An aspartate on a strand, just beyond a phenylalanine and a leucine, places a negative charge beside a hydrophobic patch in our binding site. The target is an RNA-binding S4 domain-containing protein from Rhabditomorpha, and the binder is a helical miniprotein of 87 residues. Every structure and every change in binding here comes from computation, not measurement.

Target sequence: MLLLLPRFALCTRRTLASTTSALLKEKKSTSSAKNVEIGDDGLPKDYKLKTLRAGSRRLDTFVNRATGQSSSEVIKLIMQGKVRVNDEVFTKKAYNICQDDVIEVWKSPFADNAALANVERTEIVSYEVTDQGYNFEVKSWKNFLSDNWRSSQ

Starting binder: SLEEVEQELLKKFKHHPKLQKQVYIIFKLLRELRKNRNNKKVAGQILFVLNYDIKKLERMMKKNGFSKKEIKEVIEKIYDQIFKILQ

The predicted pose of the binder on its target:
Amino acid sequence: MLLLLPRFALCTRRTLASTTSALLKEKKSTSSAKNVEIGDDGLPKDYKLKTLRAGSRRLDTFVNRATGQSSSEVIKLIMQGKVRVNDEVFTKKAYNICQDDVIEVWKSPFADNAALANVERTEIVSYEVTDQGYNFEVKSWKNFLSDNWRSSQ
Amino acid sequence: SLEEVEQELLKKFKHHPKLQKQVYIIFKLLRELRKNRNNKKVAGQILFVLNYDIKKLERMMKKNGFSKKEIKEVIEKIYDQIFKILQ
Repeated sequence: MLLLLPRFALCTRRTLASTTSALLKEKKSTSSAKNVEIGDDGLPKDYKLKTLRAGSRRLDTFVNRATGQSSSEVIKLIMQGKVRVNDEVFTKKAYNICQDDVIEVWKSPFADNAALANVERTEIVSYEVTDQGYNFEVKSWKNFLSDNWRSSQ
Repeated sequence: SLEEVEQELLKKFKHHPKLQKQVYIIFKLLRELRKNRNNKKVAGQILFVLNYDIKKLERMMKKNGFSKKEIKEVIEKIYDQIFKILQ
């Protein structure tokens, strides 16, 4: 039953991490000359820490503030399935944003492979109530490479 | 094979819809990797996105109370599929 031995031989965290890292480095070096430092969570470290001010916690209000697009354009984005909240495509503009939510706004298919997409990713770290509404502390990636959830594949 | 492993993991996570969604995202990317395995640039880009999504699955399993052994077993199955595709 030699197939079970490789599984146990890879139980050490160091051995698994070393094998994974070598494979990813080899394929990464052939894909692009662009390298961005990657955190322990697998996310690029090129995000910006921002405070976004909004009058409400509604998804449409938040996306308006995050993208700078008009209310009517934001409604179009949401209804076209271009907004994903915590991996679910949302068509409800009135969803209330919570701490730890991840909001992804689809921008375009990736030029090299349409199975991937360029996405504006915003991670809600925290928020506080103010006399004028809410202050959201966020991590913002303007150009995040993700799966293309709008691809037919 | 790839489809069999996906169904095995979906059954394992039958009471965890969010984990099932993450498995689907990963296996959609694995099918795309299989299609593009001979294009080093495209395969590398898919592997880059897979790295994030696999680490995300690991974190989600930890939050749902899976043991280190269970998590390692799932992650190894996914890496085994990557190695098979790239052979």

That aspartate is target D147, and binder I25 and L29, on helix 2, rest against it. Binder helix 3 supplies most of the interface, meeting the same strand and the loops around target D41 and D112. Binder helix 4 leans on a helix near the target's N terminus. Mutations always refer to the binder, and each mutant is built on the running best and compared with it.

If the binder undergoes F48M, its complex with the target is predicted to form about as readily. On helix 3, the phenylalanine lies against target I38, whereas methionine only grazes target L145. Binder Y79 picks up target L16, which may compensate. The starting design remains the running best.

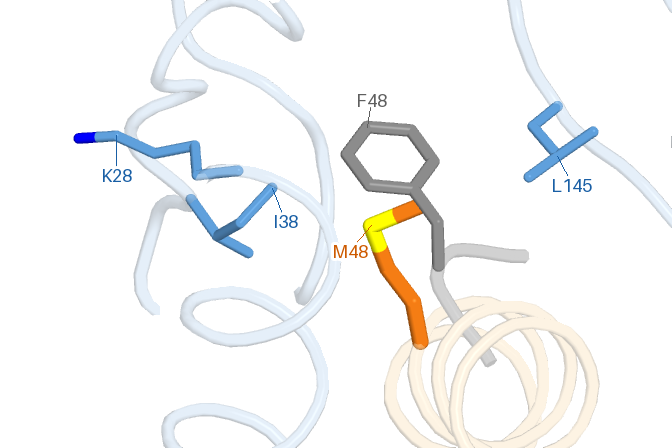
F48M beside target K28, I38 and L145, with the old side chain gray, the new one orange and target residues blue. Here and below, any dashes link polar atoms that lie close in one sampled model; only those that persist from model to model count as bonds in the text.

Here is the call for K41S+V49T: predicted binding is down. On helix 3, serine gives up the salt bridge from binder K41 to target D112. Threonine keeps valine's contacts with target L116 and S146, but trades packing against target L145 for a hydrogen bond to its backbone. Either the lost charge or a hydroxyl in a greasy spot could be responsible, and neither mutation is kept.

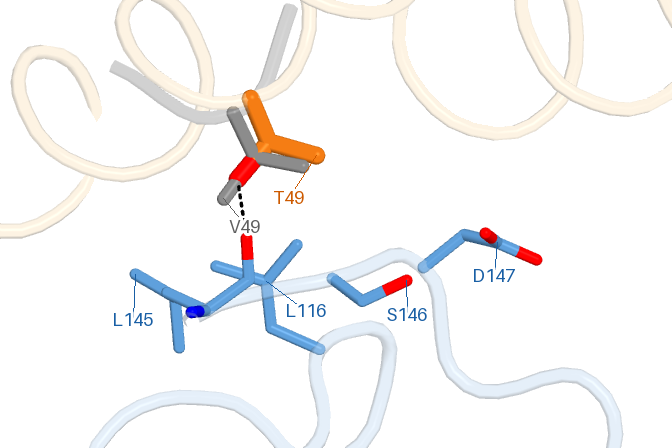
V49T among target L116, L145, S146 and D147.

Note on E73H+E76Q: modelled binding stays put. Neither helix 4 glutamate has a lasting partner on the target, nor does the histidine. The glutamine brushes target T12 and L16, while binder Y79 and F83 leave target T20 and T19. This edge of the interface appears forgiving, and the running best stands.

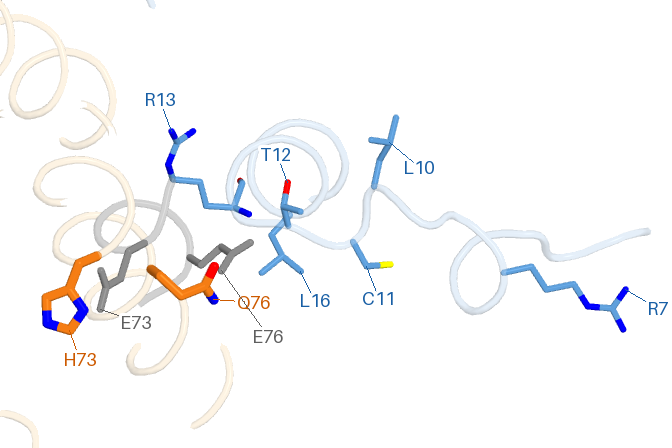
E73H+E76Q near target R7, L10, T12, R13 and L16.

With K84R, the complex is expected to form as readily as before. Neither basic side chain at this helix 4 position holds on to the target. Nearby, binder D80 gains a salt bridge to target R13 and binder F83 slips off target T19, with no evident net benefit. We keep the lysine.

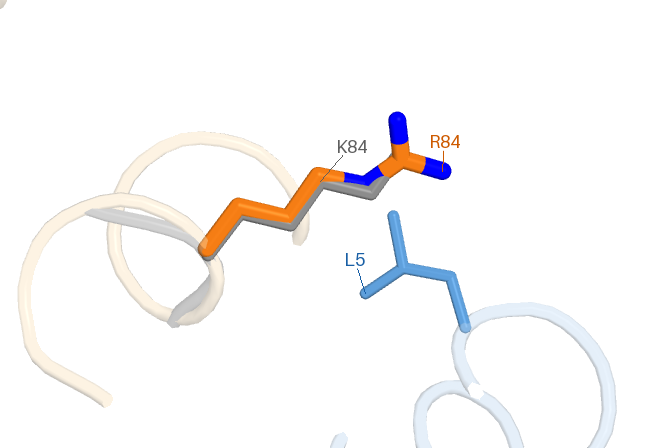
K84R near target L5, with the old binder laid onto the new pose.

The call for L86R is that predicted binding is flat. Leucine, at the end of helix 4, skims target L23; arginine forms a salt bridge with target E26, while binder F83 loses target T19. Peripheral salt bridges often earn little because water competes for both charges, which may apply here. Leucine stays.

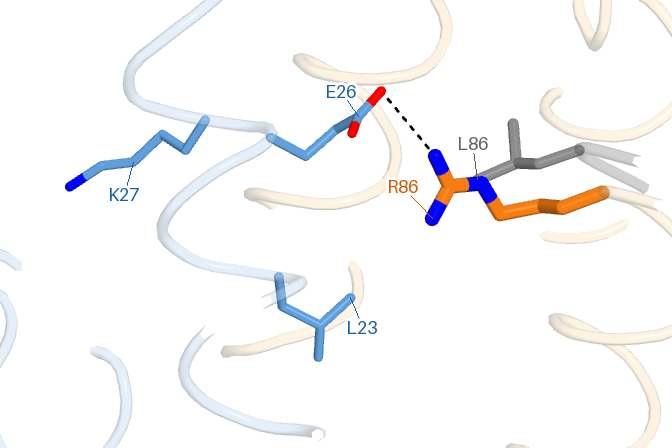
L86R beside target L23, E26 and K27.

Note on I25R+Y52Q: computed binding goes up. On helix 2, isoleucine offers target D147 only nonpolar contact. Arginine keeps contact and forms salt bridges with target D87 and D147, although it also approaches the positive target R84. On helix 3, glutamine retains tyrosine's packing against target L43 and F144, loses target G42, and hydrogen bonds to the backbone of target L145 instead of to target R121. Charge pairing is an attractive explanation, but this mutant cannot divide the credit. Both mutations enter the running best.

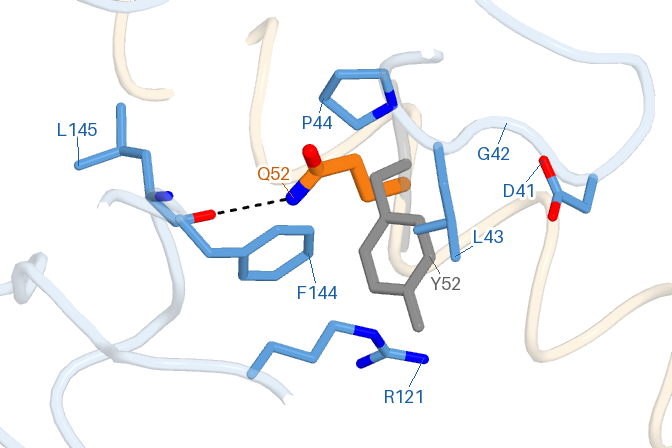
Y52Q among target G42, L43, R121, F144 and L145.

If the binder undergoes F48W+V49A, the complex is predicted to form far less readily. In the running best, binder F48 lies against target K27, A33, I38 and P44, and binder V49 against target L116, L145 and S146. The mutant cannot be placed reliably on the target, so there are no new contacts to interpret. Tryptophan may be too bulky, alanine may leave a cavity, or both. The pair is dropped.

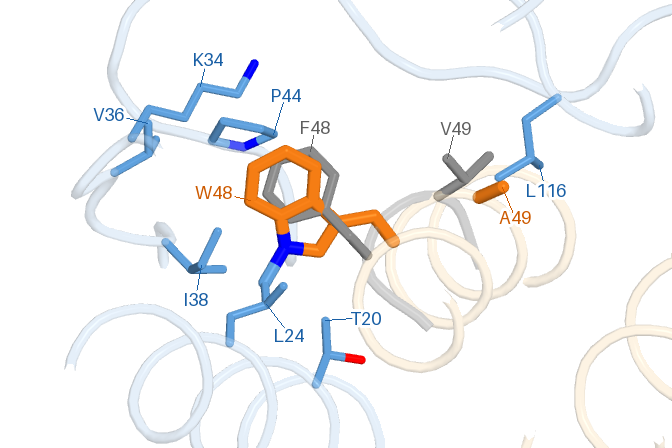
F48W+V49A with target L24, I38, P44 and L116.

Here is the call for N51E+R59K: expected binding is down. Position 51, on helix 3, exchanges a faint contact with target G42 for one with target L24. Lysine at 59 touches target D41 but lacks arginine's hydrogen bond to its backbone, and binder Q52 loses target L43. These losses, or an added negative charge near an acidic loop, may outweigh new contacts from binder K40 and L47. Neither mutation is carried forward.

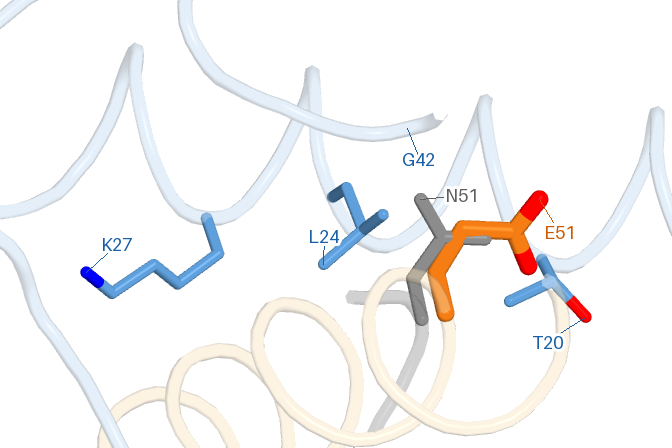
N51E near target T20, L24, K27 and G42.

Note on D80N: predicted binding holds level. Neither aspartate nor asparagine at this helix 4 position makes a persistent target contact, so the charge seems dispensable. The running best is unchanged.

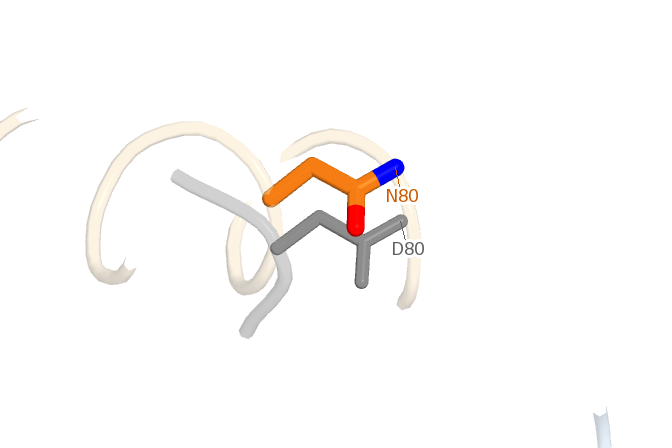
D80N, with no target residue close enough to draw.

Given V42S, the modelled complex forms about as readily. Valine, early in helix 3, sits against target N113, while the smaller serine only brushes target D112 and N113. Binder Q45 loses its packing against target D112, and binder K40 gains a salt bridge to target E26. A hydrophobic side chain seems optional here, though valine stays.

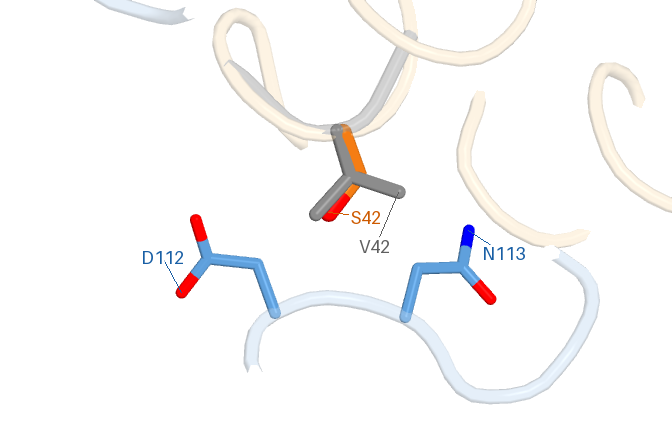
V42S beside target D112 and N113.

For R25I+V42I, the call is that predicted binding is down. Restoring isoleucine at 25 preserves contact with target D147 but removes the salt bridges to it and to target D87. The binder shifts, and its K21 loses a salt bridge to target E88. Isoleucine at 42 hardly reaches target D112 and N113. Since that position tolerates serine, losing the arginine is the likelier cause, though it is not isolated. We keep neither mutation.

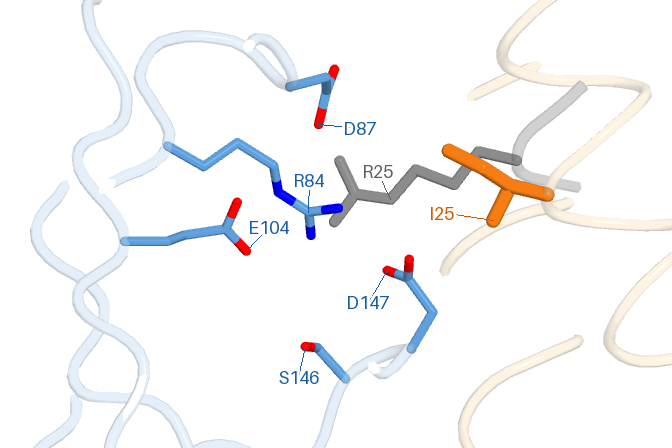
R25I among target R84, D87, S146 and D147.

Note on R25G+K28R: computed binding falls steeply. Glycine has no side chain to pair with target D87 and D147, and it may also destabilize helix 2. At 28, lysine's packing against target Q153 gives way to glancing arginine contacts with target N148, S151 and Q153. The binder moves, and a new salt bridge from its E58 to target R13 does not rescue it. This mutant is discarded.

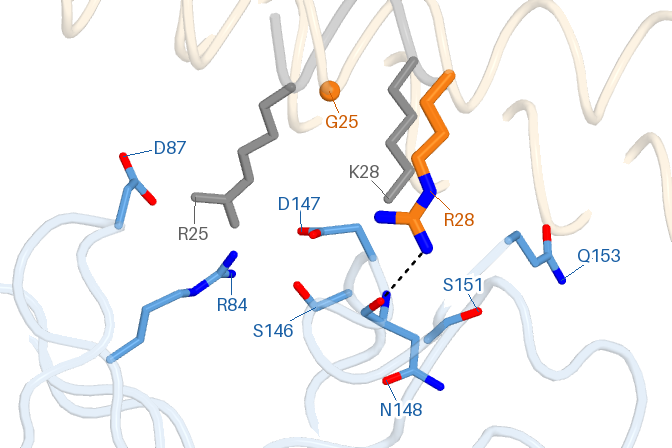
R25G+K28R with target D87, D147, N148, S151 and Q153.

If the binder undergoes D53I, the complex is predicted to form more readily. The helix 3 aspartate sits close to target D147, negative against negative, whereas isoleucine is neutral and scarcely touches it. Binder Q22 gains a hydrogen bond to target D87, and binder V49 takes over from binder R25 in packing against target D147. The benefit probably comes from relieved repulsion: a mutation can help while making little contact itself. D53I joins the running best.

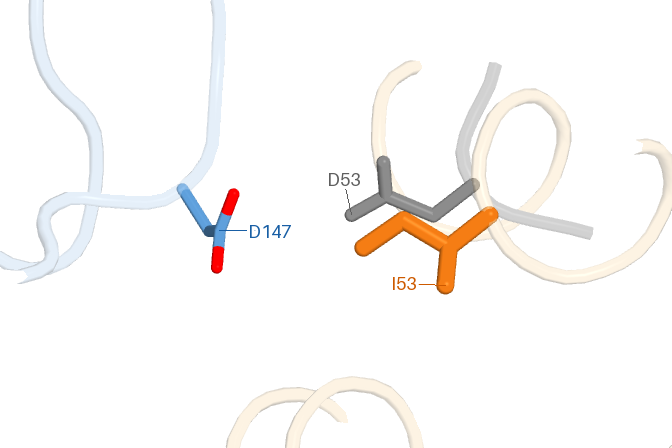
D53I beside target D147.

Here is the call for I53K+F83K: modelled binding is down. Lysine at 53 turns a faint contact with target D147 into a salt bridge, but it also approaches target R84. The binder shifts, its R25 loses the salt bridges to target D87 and D147, and its Q22 loses the bond to target D87. On helix 4, phenylalanine's packing against target L16 becomes a slight lysine contact with target L10. Crowded positive charges and lost hydrophobic packing are both plausible causes, and the running best stands.

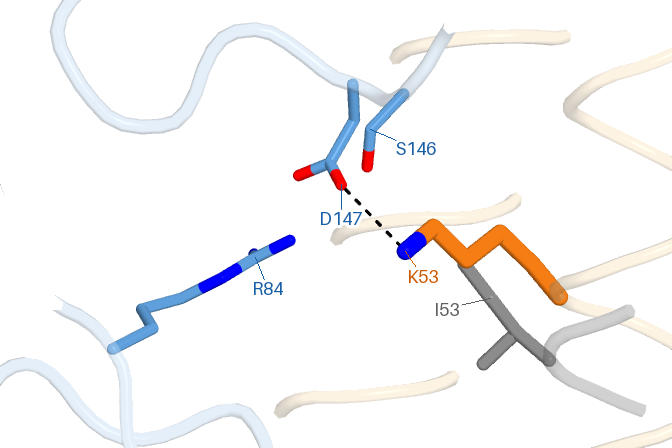
I53K near target R84, S146 and D147.

Note on Q22K: expected binding goes down. On helix 2, the hydrogen bond to target D87 becomes a salt bridge. However, binder K56 loses its own bridge to that aspartate, while binder V49 and Q45 lose packing against target D147 and D112 respectively. The lysine appears to compete for an acid that already has partners, so glutamine stays.

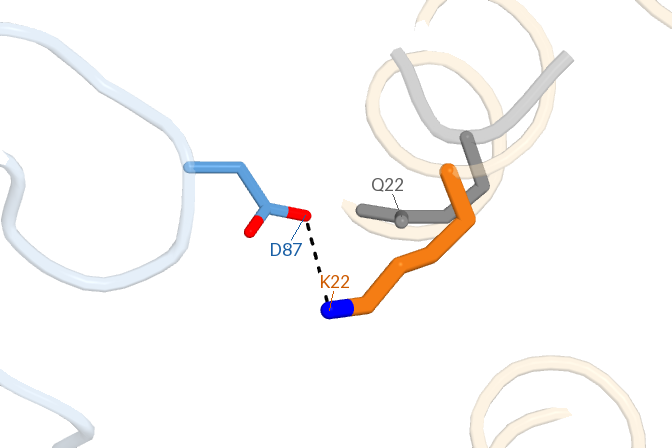
Q22K beside target D87.

With V42K+R59H, the complex is predicted to form about as readily. Lysine keeps valine's contact with target N113 and adds a backbone hydrogen bond, while binder Q45 moves its hydrogen bond from target D112 to N113. At the other end of helix 3, histidine gives up arginine's hold on target D41. Gain and loss may cancel, or both may be small. Neither mutation is adopted.

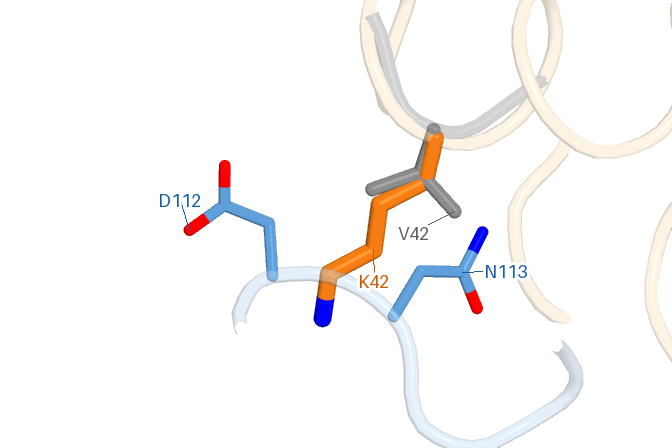
V42K beside target D112 and N113, with the old binder laid onto the new pose.

The call for Q81E is that computed binding is flat. This helix 4 position has no stable target partner before or after. Binder K40 and K41 gain contacts with target L23 and K27 respectively, to no apparent effect, and glutamine is retained.

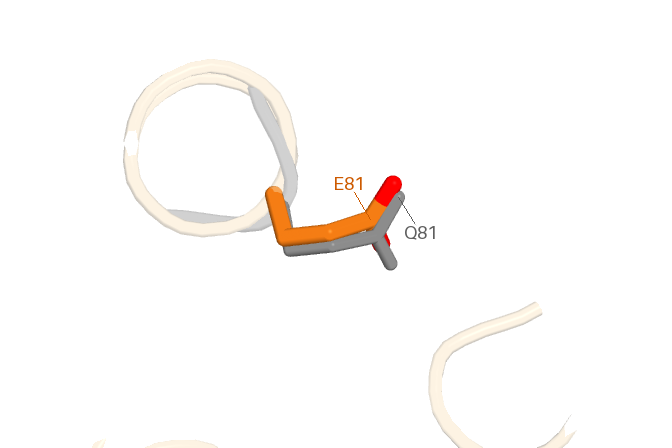
Q81E, with no target residue near enough to show.

The best design overall is I25R+Y52Q+D53I. It is predicted to bind far better than the start, and its interface is modelled with confidence.

Final binder: SLEEVEQELLKKFKHHPKLQKQVYRIFKLLRELRKNRNNKKVAGQILFVLNQIIKKLERMMKKNGFSKKEIKEVIEKIYDQIFKILQ

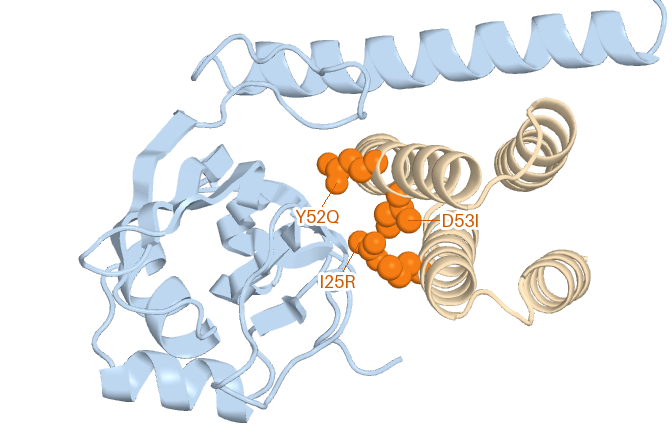
The whole final complex, with the target pale blue, the binder pale orange and the side chains of I25R+Y52Q+D53I as orange spheres.

The predictions favor a binder that answers the acidic patch of target D87, E88 and D147 with well-placed charge. Binder R25 bridges the aspartates, binder K21 and K56 pair with target E88 and D87 respectively, and binder Q22 adds a neutral hydrogen bond. Binder position 53 does best with uncharged isoleucine. An acid there is disfavored, as are the mutants that crowd another lysine into the patch or remove the arginine.

Along binder helix 3, the predictions favor a hydrophobic center: phenylalanine at 48 against target L24, I38 and L145, and valine at 49 against target L116 and the strand from L145 to D147. Methionine is tolerated at 48, but tryptophan there together with alanine at 49 is a combination to avoid. Binder Q52 covers target L43 and F144. Polar side chains flank this center, with binder K41 and Q45 at target D112, and binder K55 and R59 at target D41. On helix 4, the aromatic binder Y79 and F83 rest against target L16, while extra salt bridges along that edge bring no clear predicted gain.